An Antibody on a Helical Surface of a Dehydratase: Questions and Answers

The surface that this antibody covers is mostly helical, with small alanines lying among acidic and basic side chains. It belongs to the target, putative pterin-4-alpha-carbinolamine dehydratase (the sequence shown may be one domain of it). The structures and the binding outcomes below all come from a structure prediction model, not from measurement.

Target sequence: MSGILAPEELTEALKRLPGWSGDGEGIERTAELPGFATAIAVVDRVAAIAEQLDHHPDIDIRWRTLTFRCSTHSAGGVTARDLDLAARIEEVLAGVS
Starting antibody, heavy and light variable domains: VH: EVQLVQSGAEVKKPGASVKVSCKASGYTFTSKSISWVRQAPGQRLEWMGYIFPLLDSIKYNEKFTGRVTITRDTSASTAYMELSSLRSEDTAVYYCARRPQLDDDDLPDYSEYWGQGTLVTVSS VL: DIQMTQSPSSLSASVGDRVTITCRASQDVYKYLNWYQQKPGKAPKLLLYYADNLQSGVPSRFSGSGSGTDYTLTISSLQPEDFATYFCQQDISTRLTFGGGTKVEIK

Numbering runs sequentially along each chain. In the starting model, heavy-chain CDR-H1 and CDR-H2 cover target residues A87, E90, E91, A94 and G95. Heavy-chain CDR-H3 lies near target T38, A41 and V96, while the light chain covers target R45, A48, I49, E51, Q52 and R88. Each variant below is compared with the incumbent, the best design so far.

1. Q: If the binder carried heavy-chain L55W and P108K with light-chain D91S, would its binding to the target get stronger?
A: No, it is predicted to weaken greatly, and the incumbent stays. Heavy-chain L55, in CDR-H2, packs against target A87 and E90; P108, in CDR-H3, only grazes A41; and the backbone of light-chain D91, in CDR-L3, hydrogen-bonds to R45. The variant gets no reliable pose. W is much bulkier than L, so crowding may contribute, but the three changes cannot be separated.

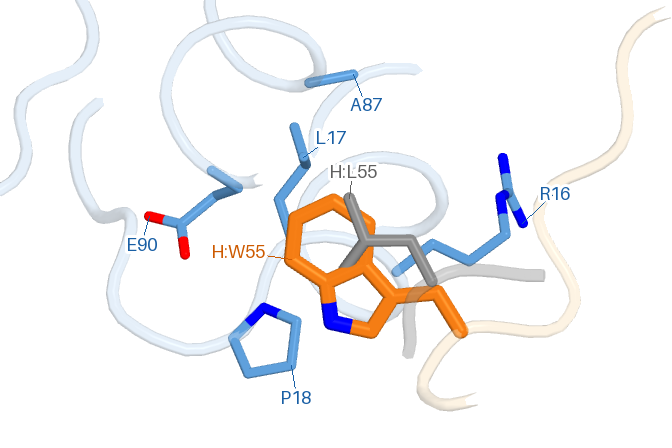
Heavy-chain L55W near target A87 and E90, with the old side chain in gray, the new one in orange and the target's residues in blue. The close-ups each come from a single predicted structure, whose polar contacts are dashed; the text follows the consensus of the predictions, so the two can differ.

2. Q: If heavy-chain S31P, D56E and L102R were made, would binding to the target suffer?
A: Yes, binding is predicted to suffer badly, so the incumbent is kept. S31, in CDR-H1, lies loosely by target A94 and G95, and D56, in CDR-H2, has no steady contact. L102, in CDR-H3, packs on A41 and V96. The model cannot place the variant with confidence. One plausible cause is L102R, which brings a positive charge to a greasy patch.

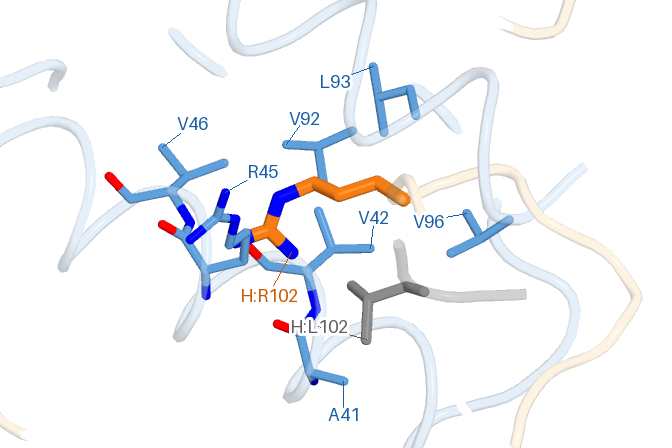
Heavy-chain L102R, laid onto the earlier design's pose, near target A41, R45 and V96.

3. Q: Hey, heavy-chain S31N with Q101G: good idea or bad idea for binding?
A: Good idea; predicted affinity rises, and both changes join the incumbent. In CDR-H1, S31 merely grazes target A94 and G95, whereas N31 packs on A94 and hydrogen-bonds to S97. In CDR-H3, Q101 gives up a loose contact with E91, and G101 makes no steady one. The longer, polar N side chain probably helps, though Q101G is not tested apart from it.

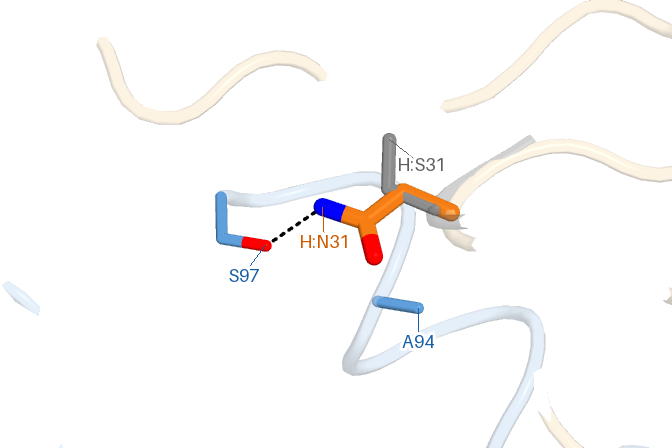
Heavy-chain S31N beside target A94 and S97.

4. Q: Would one anticipate the heavy-chain L55K and K59Y variant to bind the target less well than the incumbent?
A: Yes, much weaker binding is predicted, and the incumbent is unchanged. Both residues are in CDR-H2: L55 packs on target A87 and E90, and K59 forms a salt bridge with D84. With both replaced, no trustworthy pose emerges. Uncharged Y cannot keep that salt bridge, which may be part of the cost; L55K may matter too.

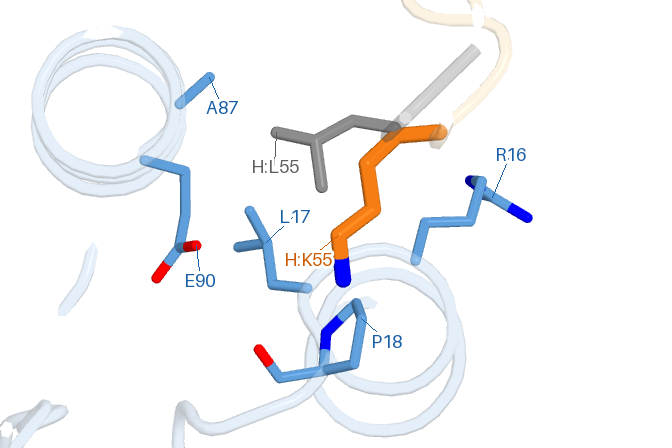
Heavy-chain L55K, laid onto the earlier design's pose, near target A87 and E90.

5. Q: Is heavy-chain N31M with F52Y a neutral change as far as binding goes?
A: No, it is predicted to be strongly detrimental, and neither change is kept. In CDR-H1, N31 packs on target A94 and hydrogen-bonds to S97; in CDR-H2, F52 packs on E90, E91 and A94. The variant's placement is too uncertain to read new contacts. M lacks the polar amide of N, so losing the S97 bond is one possible reason.

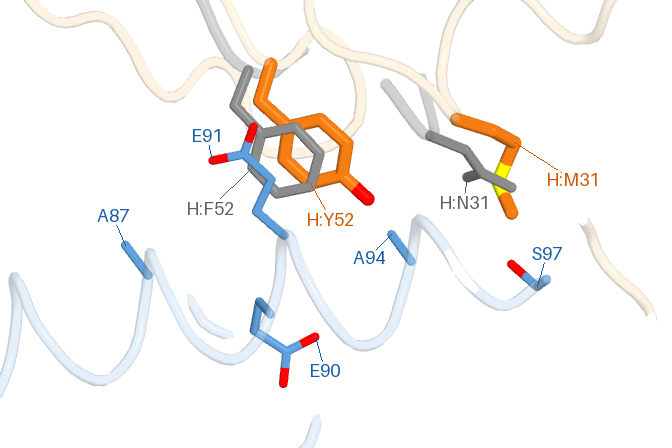
Heavy-chain F52Y and N31M, laid onto the earlier design's pose, near target E90, E91, A94 and S97.

6. Q: If the binder carried heavy-chain S57R, D104P and Y110L, would its binding to the target get stronger?
A: Yes, it is predicted to get stronger, and all three changes are carried forward. In CDR-H2, S57 only brushes target A87, while R57 packs on it and forms a salt bridge with D84. The CDR-H3 residues at 104 and 110 make no steady contact before or after. Light-chain T94 loses its packing on R88. The new pairing of opposite charges is a likely contributor, though not an isolated one.

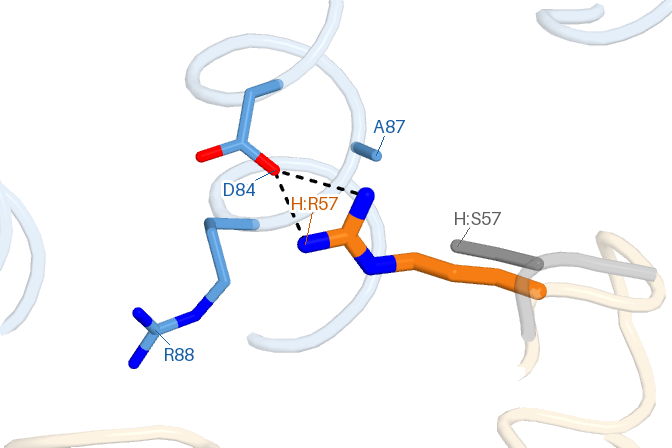
Heavy-chain S57R near target D84, A87 and R88.

7. Q: If heavy-chain D56F and R99M were made with light-chain Y32F, would binding to the target suffer?
A: Yes, a large loss of binding is predicted, and the incumbent stands. D56, in CDR-H2, makes no steady contact, and neither does F56. In CDR-H3, R99 sits near the like charge of target R45; M99 touches nothing steadily. In CDR-L1, Y32 packs on R45 and A48, but F32 packs on R88 instead. The whole pose shifts, and heavy-chain Y50 and L102 lose their packing on E91 and R45. Those losses may explain the drop, but not which change causes it.

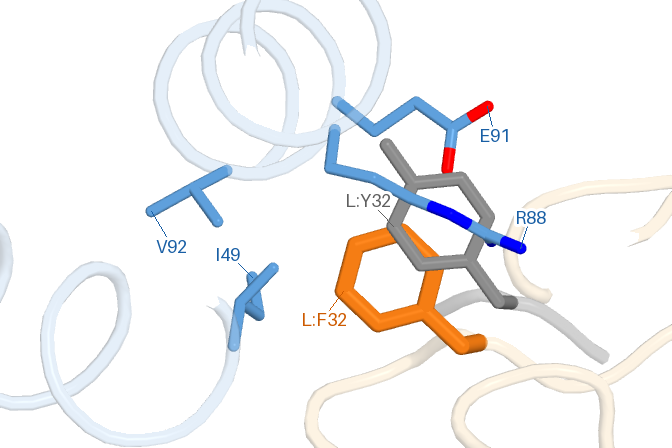
Light-chain Y32F, with the old binder laid onto the new pose, near target I49, R88, E91 and V92.

8. Q: Hey, heavy-chain N31V with F52H: good idea or bad idea for binding?
A: Bad idea; predicted binding drops sharply, and the incumbent remains. N31 packs on target A94 from CDR-H1, and F52 packs on E90, E91 and A94 from CDR-H2. Once both are changed, the model finds no dependable pose. H is more polar than F and may suit this packing less well, but N31V changes alongside it.

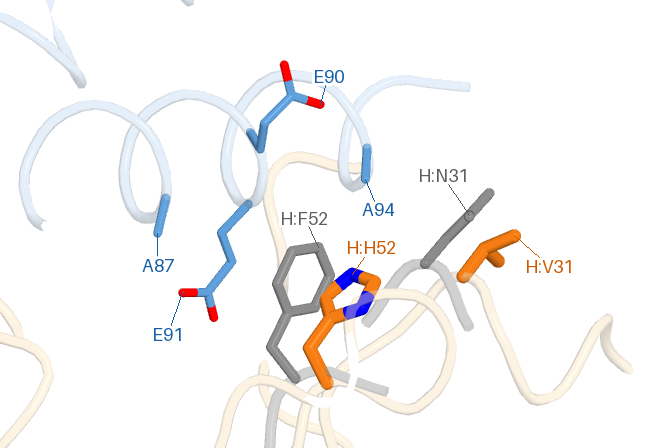
Heavy-chain F52H and N31V, laid onto the earlier design's pose, near target E90, E91 and A94.

9. Q: Would one anticipate the heavy-chain G101L and light-chain Y30W variant to bind the target less well than the incumbent?
A: Yes, weaker binding is predicted, and the incumbent holds its place. In CDR-H3, G101 lies loosely by target G95, and L101 has no steady contact. In CDR-L1, Y30 packs on A48 and E51, as does W30. With so little altered, the contacts do not explain the result.

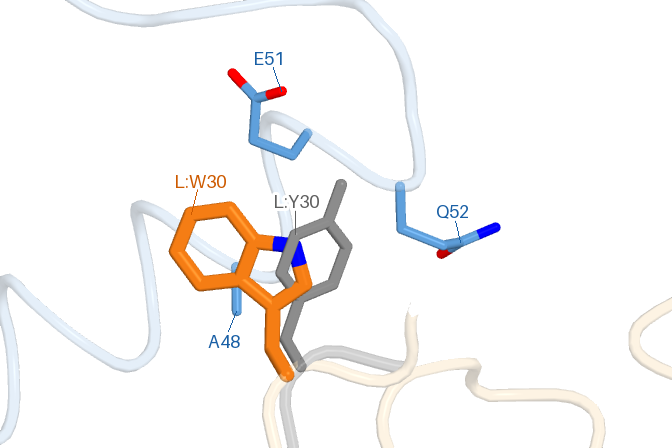
Light-chain Y30W near target A48, E51 and Q52.

10. Q: Is heavy-chain N31Q with light-chain Y32D a neutral change as far as binding goes?
A: No, it is predicted to be severely detrimental, so both changes are dropped. In CDR-H1, N31 packs on target A94, while Q31 only skims A94, G95 and S97. In CDR-L1, Y32 packs on R45 and A48, while D32 forms a salt bridge with R45. Heavy-chain L102 gains packing on V42. Perhaps the new charge pair does not repay the lost aromatic packing, though N31Q may also cost something.

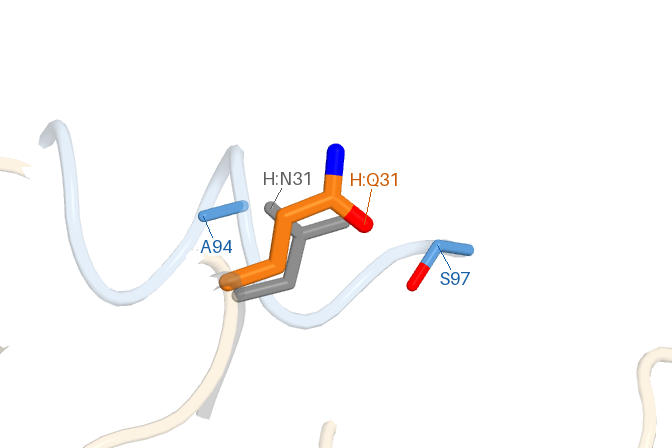
Heavy-chain N31Q beside target A94 and S97.

11. Q: If the binder carried heavy-chain G101E and D105N, would its binding to the target get stronger?
A: Yes, stronger binding is predicted, and the incumbent takes on both changes. Both positions are in CDR-H3. G101 and E101 alike come only loosely near target G95, and neither D105 nor N105 makes a steady contact. The contacts leave the gain unexplained, and the two changes cannot be told apart.

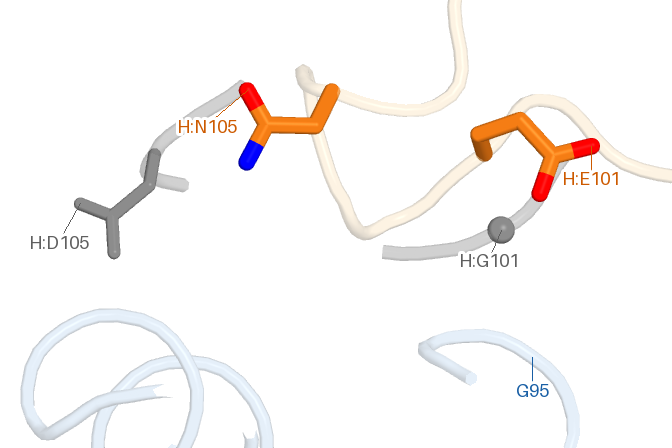
Heavy-chain D105N and G101E, with the old binder laid onto the new pose, near target G95.

12. Q: If heavy-chain E112V and light-chain I92L were made, would binding to the target suffer?
A: Yes, binding is predicted to suffer, and the incumbent is retained. E112, in CDR-H3, has no steady contact, nor does V112. In CDR-L3, I92 and L92 both pack on target A48, I49 and Q52 and keep a backbone hydrogen bond to R88. Light-chain S93 even gains packing on Q52. Nothing in these contacts accounts for the loss.

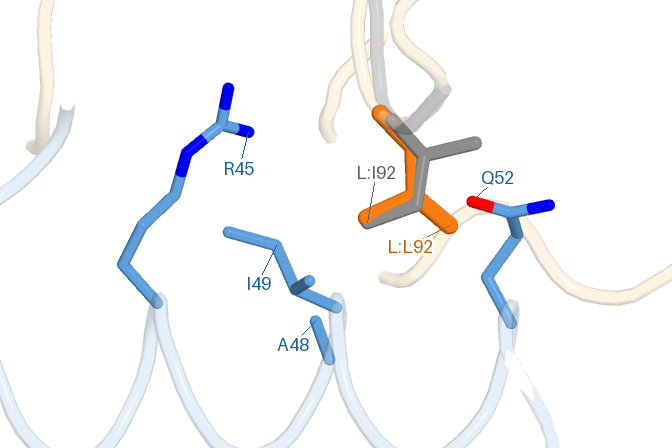
Light-chain I92L near target R45, A48, I49 and Q52.

13. Q: Hey, heavy-chain R99N with light-chain Y30R: good idea or bad idea for binding?
A: Bad idea; a large drop in binding is predicted, and the incumbent stays put. In CDR-H3, R99 sits near the like charges of target R45 and R88; in CDR-L1, Y30 packs on A48 and E51. The variant has no pose worth trusting. Simple charge counting would not foresee this, since N99 removes a like charge and R30 could face acidic E51. Losing the aromatic ring of Y30 may matter more.

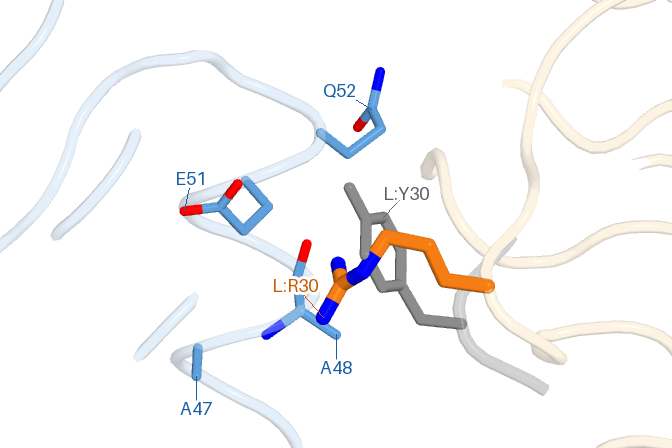
Light-chain Y30R, laid onto the earlier design's pose, near target A48, E51 and Q52.

14. Q: Would one anticipate the heavy-chain F52R and R99Y variant to bind the target less well than the incumbent?
A: Yes, far weaker binding is predicted, leaving the incumbent as it was. F52, in CDR-H2, packs on target E90, E91 and A94, and R99, in CDR-H3, lies near R45 and R88. The model offers no firm pose for the variant. R52 could attract the two acids, yet it lacks the aromatic ring of F, a possible reason for the loss. R99Y is a second suspect.

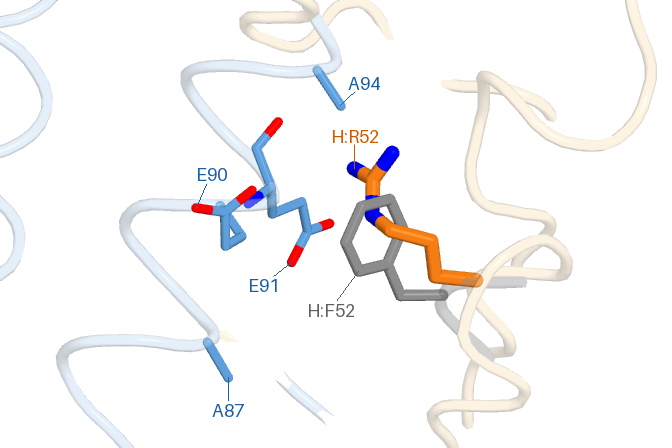
Heavy-chain F52R, laid onto the earlier design's pose, near target A87, E90, E91 and A94.

15. Q: Is heavy-chain L102V with light-chain I92L and T94I a neutral change as far as binding goes?
A: No, it is predicted to be beneficial, and all three changes enter the incumbent. In CDR-H3, L102 and V102 both just graze target A41. In CDR-L3, L92 keeps the contacts of I92, while T94, loosely placed by R88, becomes I94, which packs on it. Elsewhere in CDR-H3, E101 packs on G95, D103 hydrogen-bonds to T38 and P104 packs on A37, while R99 is no longer close to R88. The fuller contact probably helps, but no single change earns the credit.

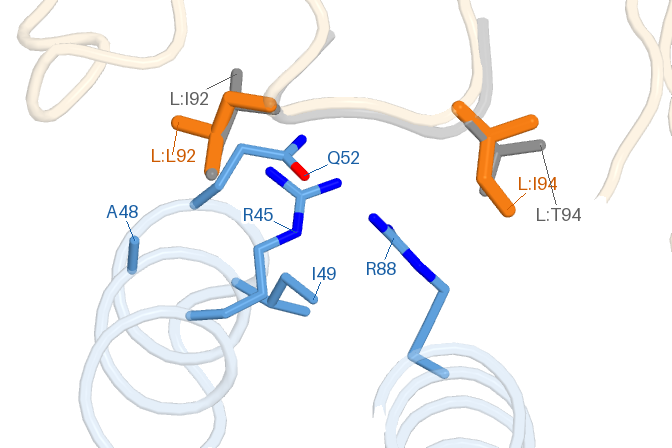
Light-chain I92L and T94I near target A48, I49, Q52 and R88.

16. Q: If the binder carried heavy-chain N31S and E101R with light-chain L92I, would its binding to the target get stronger?
A: No, it is predicted to weaken greatly, and the incumbent is untouched. In CDR-H1, N31 packs on target A94, but the smaller S31 only grazes A94 and G95. In CDR-H3, E101 packs on G95, and R101 has no steady contact. In CDR-L3, I92 keeps the contacts of L92. The pose shifts, and heavy-chain D103 loses T38 and V96 while P104 loses A37. This loosening of CDR-H3 may underlie the drop.

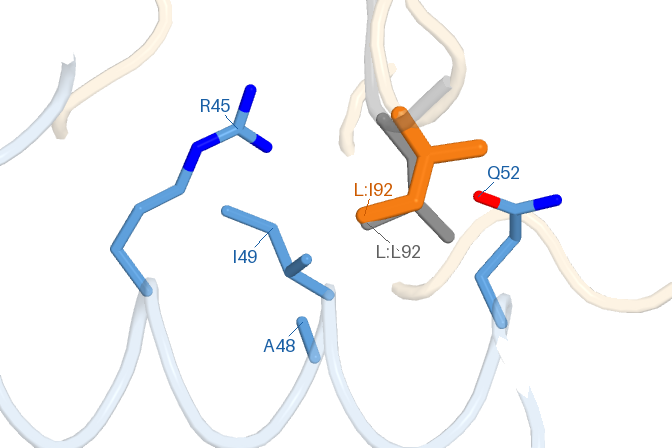
Light-chain L92I near target R45, A48, I49 and Q52.

17. Q: If heavy-chain D103K were made with light-chain D91Q and L92Q, would binding to the target suffer?
A: Yes, binding is predicted to suffer heavily, and the incumbent survives. In CDR-H3, D103 hydrogen-bonds to target T38 and packs on V96. In CDR-L3, the backbone of D91 hydrogen-bonds to R45, and L92 packs on A48, I49 and Q52 with a backbone bond to R88. No convincing pose replaces these. Polar Q is probably a poorer match than L for A48 and I49, though D103K also reverses a charge.

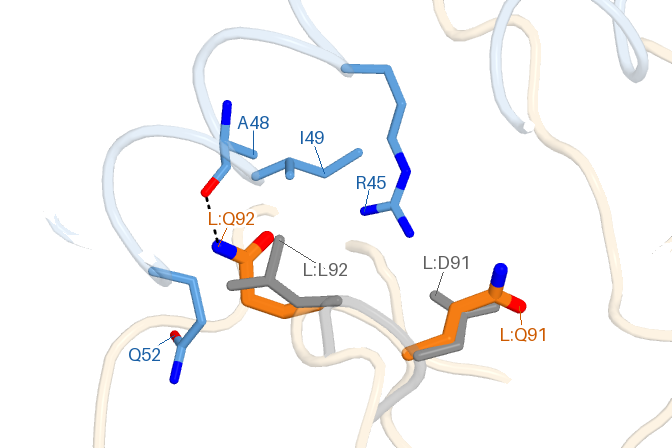
Light-chain L92Q and D91Q near target R45, A48, I49 and Q52.

18. Q: Hey, heavy-chain N31W and S33K with light-chain L92D: good idea or bad idea for binding?
A: Bad idea; predicted binding falls steeply, and the incumbent is kept. In CDR-H1, N31 packs on target A94 and S33 hydrogen-bonds to E91. In CDR-L3, L92 packs on A48, I49 and Q52, and its backbone bonds to R88. The variant's pose is unresolved. A charged D against A48 and I49 is a plausible fault, but two bulky CDR-H1 changes accompany it.

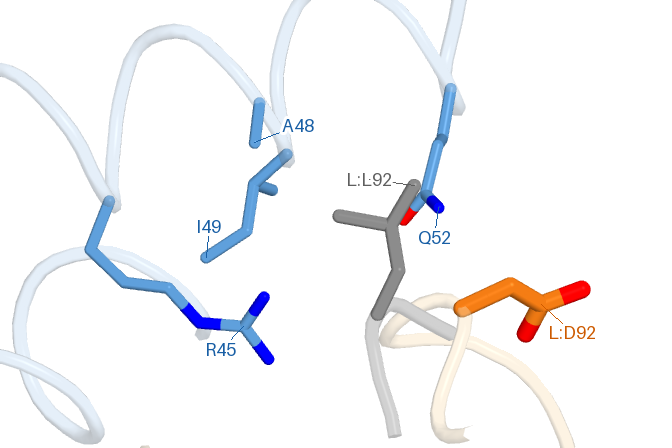
Light-chain L92D near target R45, A48, I49 and Q52.

The overall best is the incumbent formed by the heavy-chain L102V, light-chain I92L and T94I variant. It is predicted to bind far better than the starting antibody, with a confident interface.

Final antibody, heavy and light variable domains: VH: EVQLVQSGAEVKKPGASVKVSCKASGYTFTNKSISWVRQAPGQRLEWMGYIFPLLDRIKYNEKFTGRVTITRDTSASTAYMELSSLRSEDTAVYYCARRPEVDPNDLPDLSEYWGQGTLVTVSS VL: DIQMTQSPSSLSASVGDRVTITCRASQDVYKYLNWYQQKPGKAPKLLLYYADNLQSGVPSRFSGSGSGTDYTLTISSLQPEDFATYFCQQDLSIRLTFGGGTKVEIK

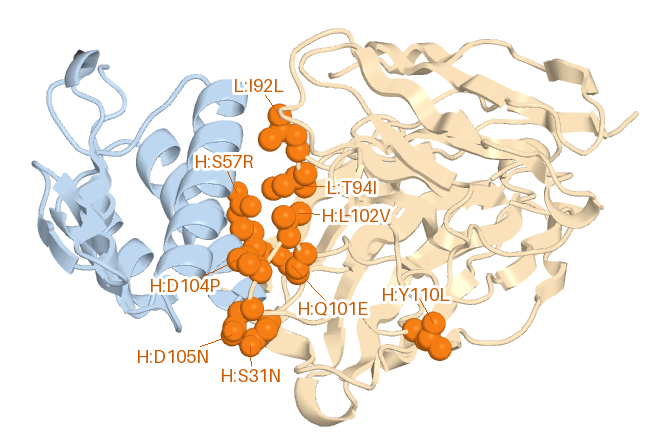
The whole final complex, with the target in pale blue, the binder in pale orange and the side chains that differ from the start as orange spheres.

What does this target want from a binder? Over target E90, E91 and A94, the predictions favor an aromatic F at heavy-chain 52; variants with Y, H or R there all fare far worse, always alongside another change. Next to it, they favor greasy L55 over W or K, and N31, compact and polar, against A94. Around target D84, a positive side chain such as R57 looks useful, and K59 is best left alone.

On the light chain, the predictions favor Y30 and Y32 against target R45, A48 and E51. They also favor a greasy residue at 92 against A48 and I49: I and L make the same contacts, while variants with Q or D fare far worse. I94 suits R88 in the final model. In CDR-H3, D103 and P104 help cover T38, A37 and V96. R99 is a caution: it sits near like charge, yet every variant replacing it does far worse, each with other changes present.

What the predictions advise against is putting charge on the greasy patches, trading away aromatic packing for charge, or disturbing several contact residues at once. Most changes here are tested together, so these are leanings rather than proven rules.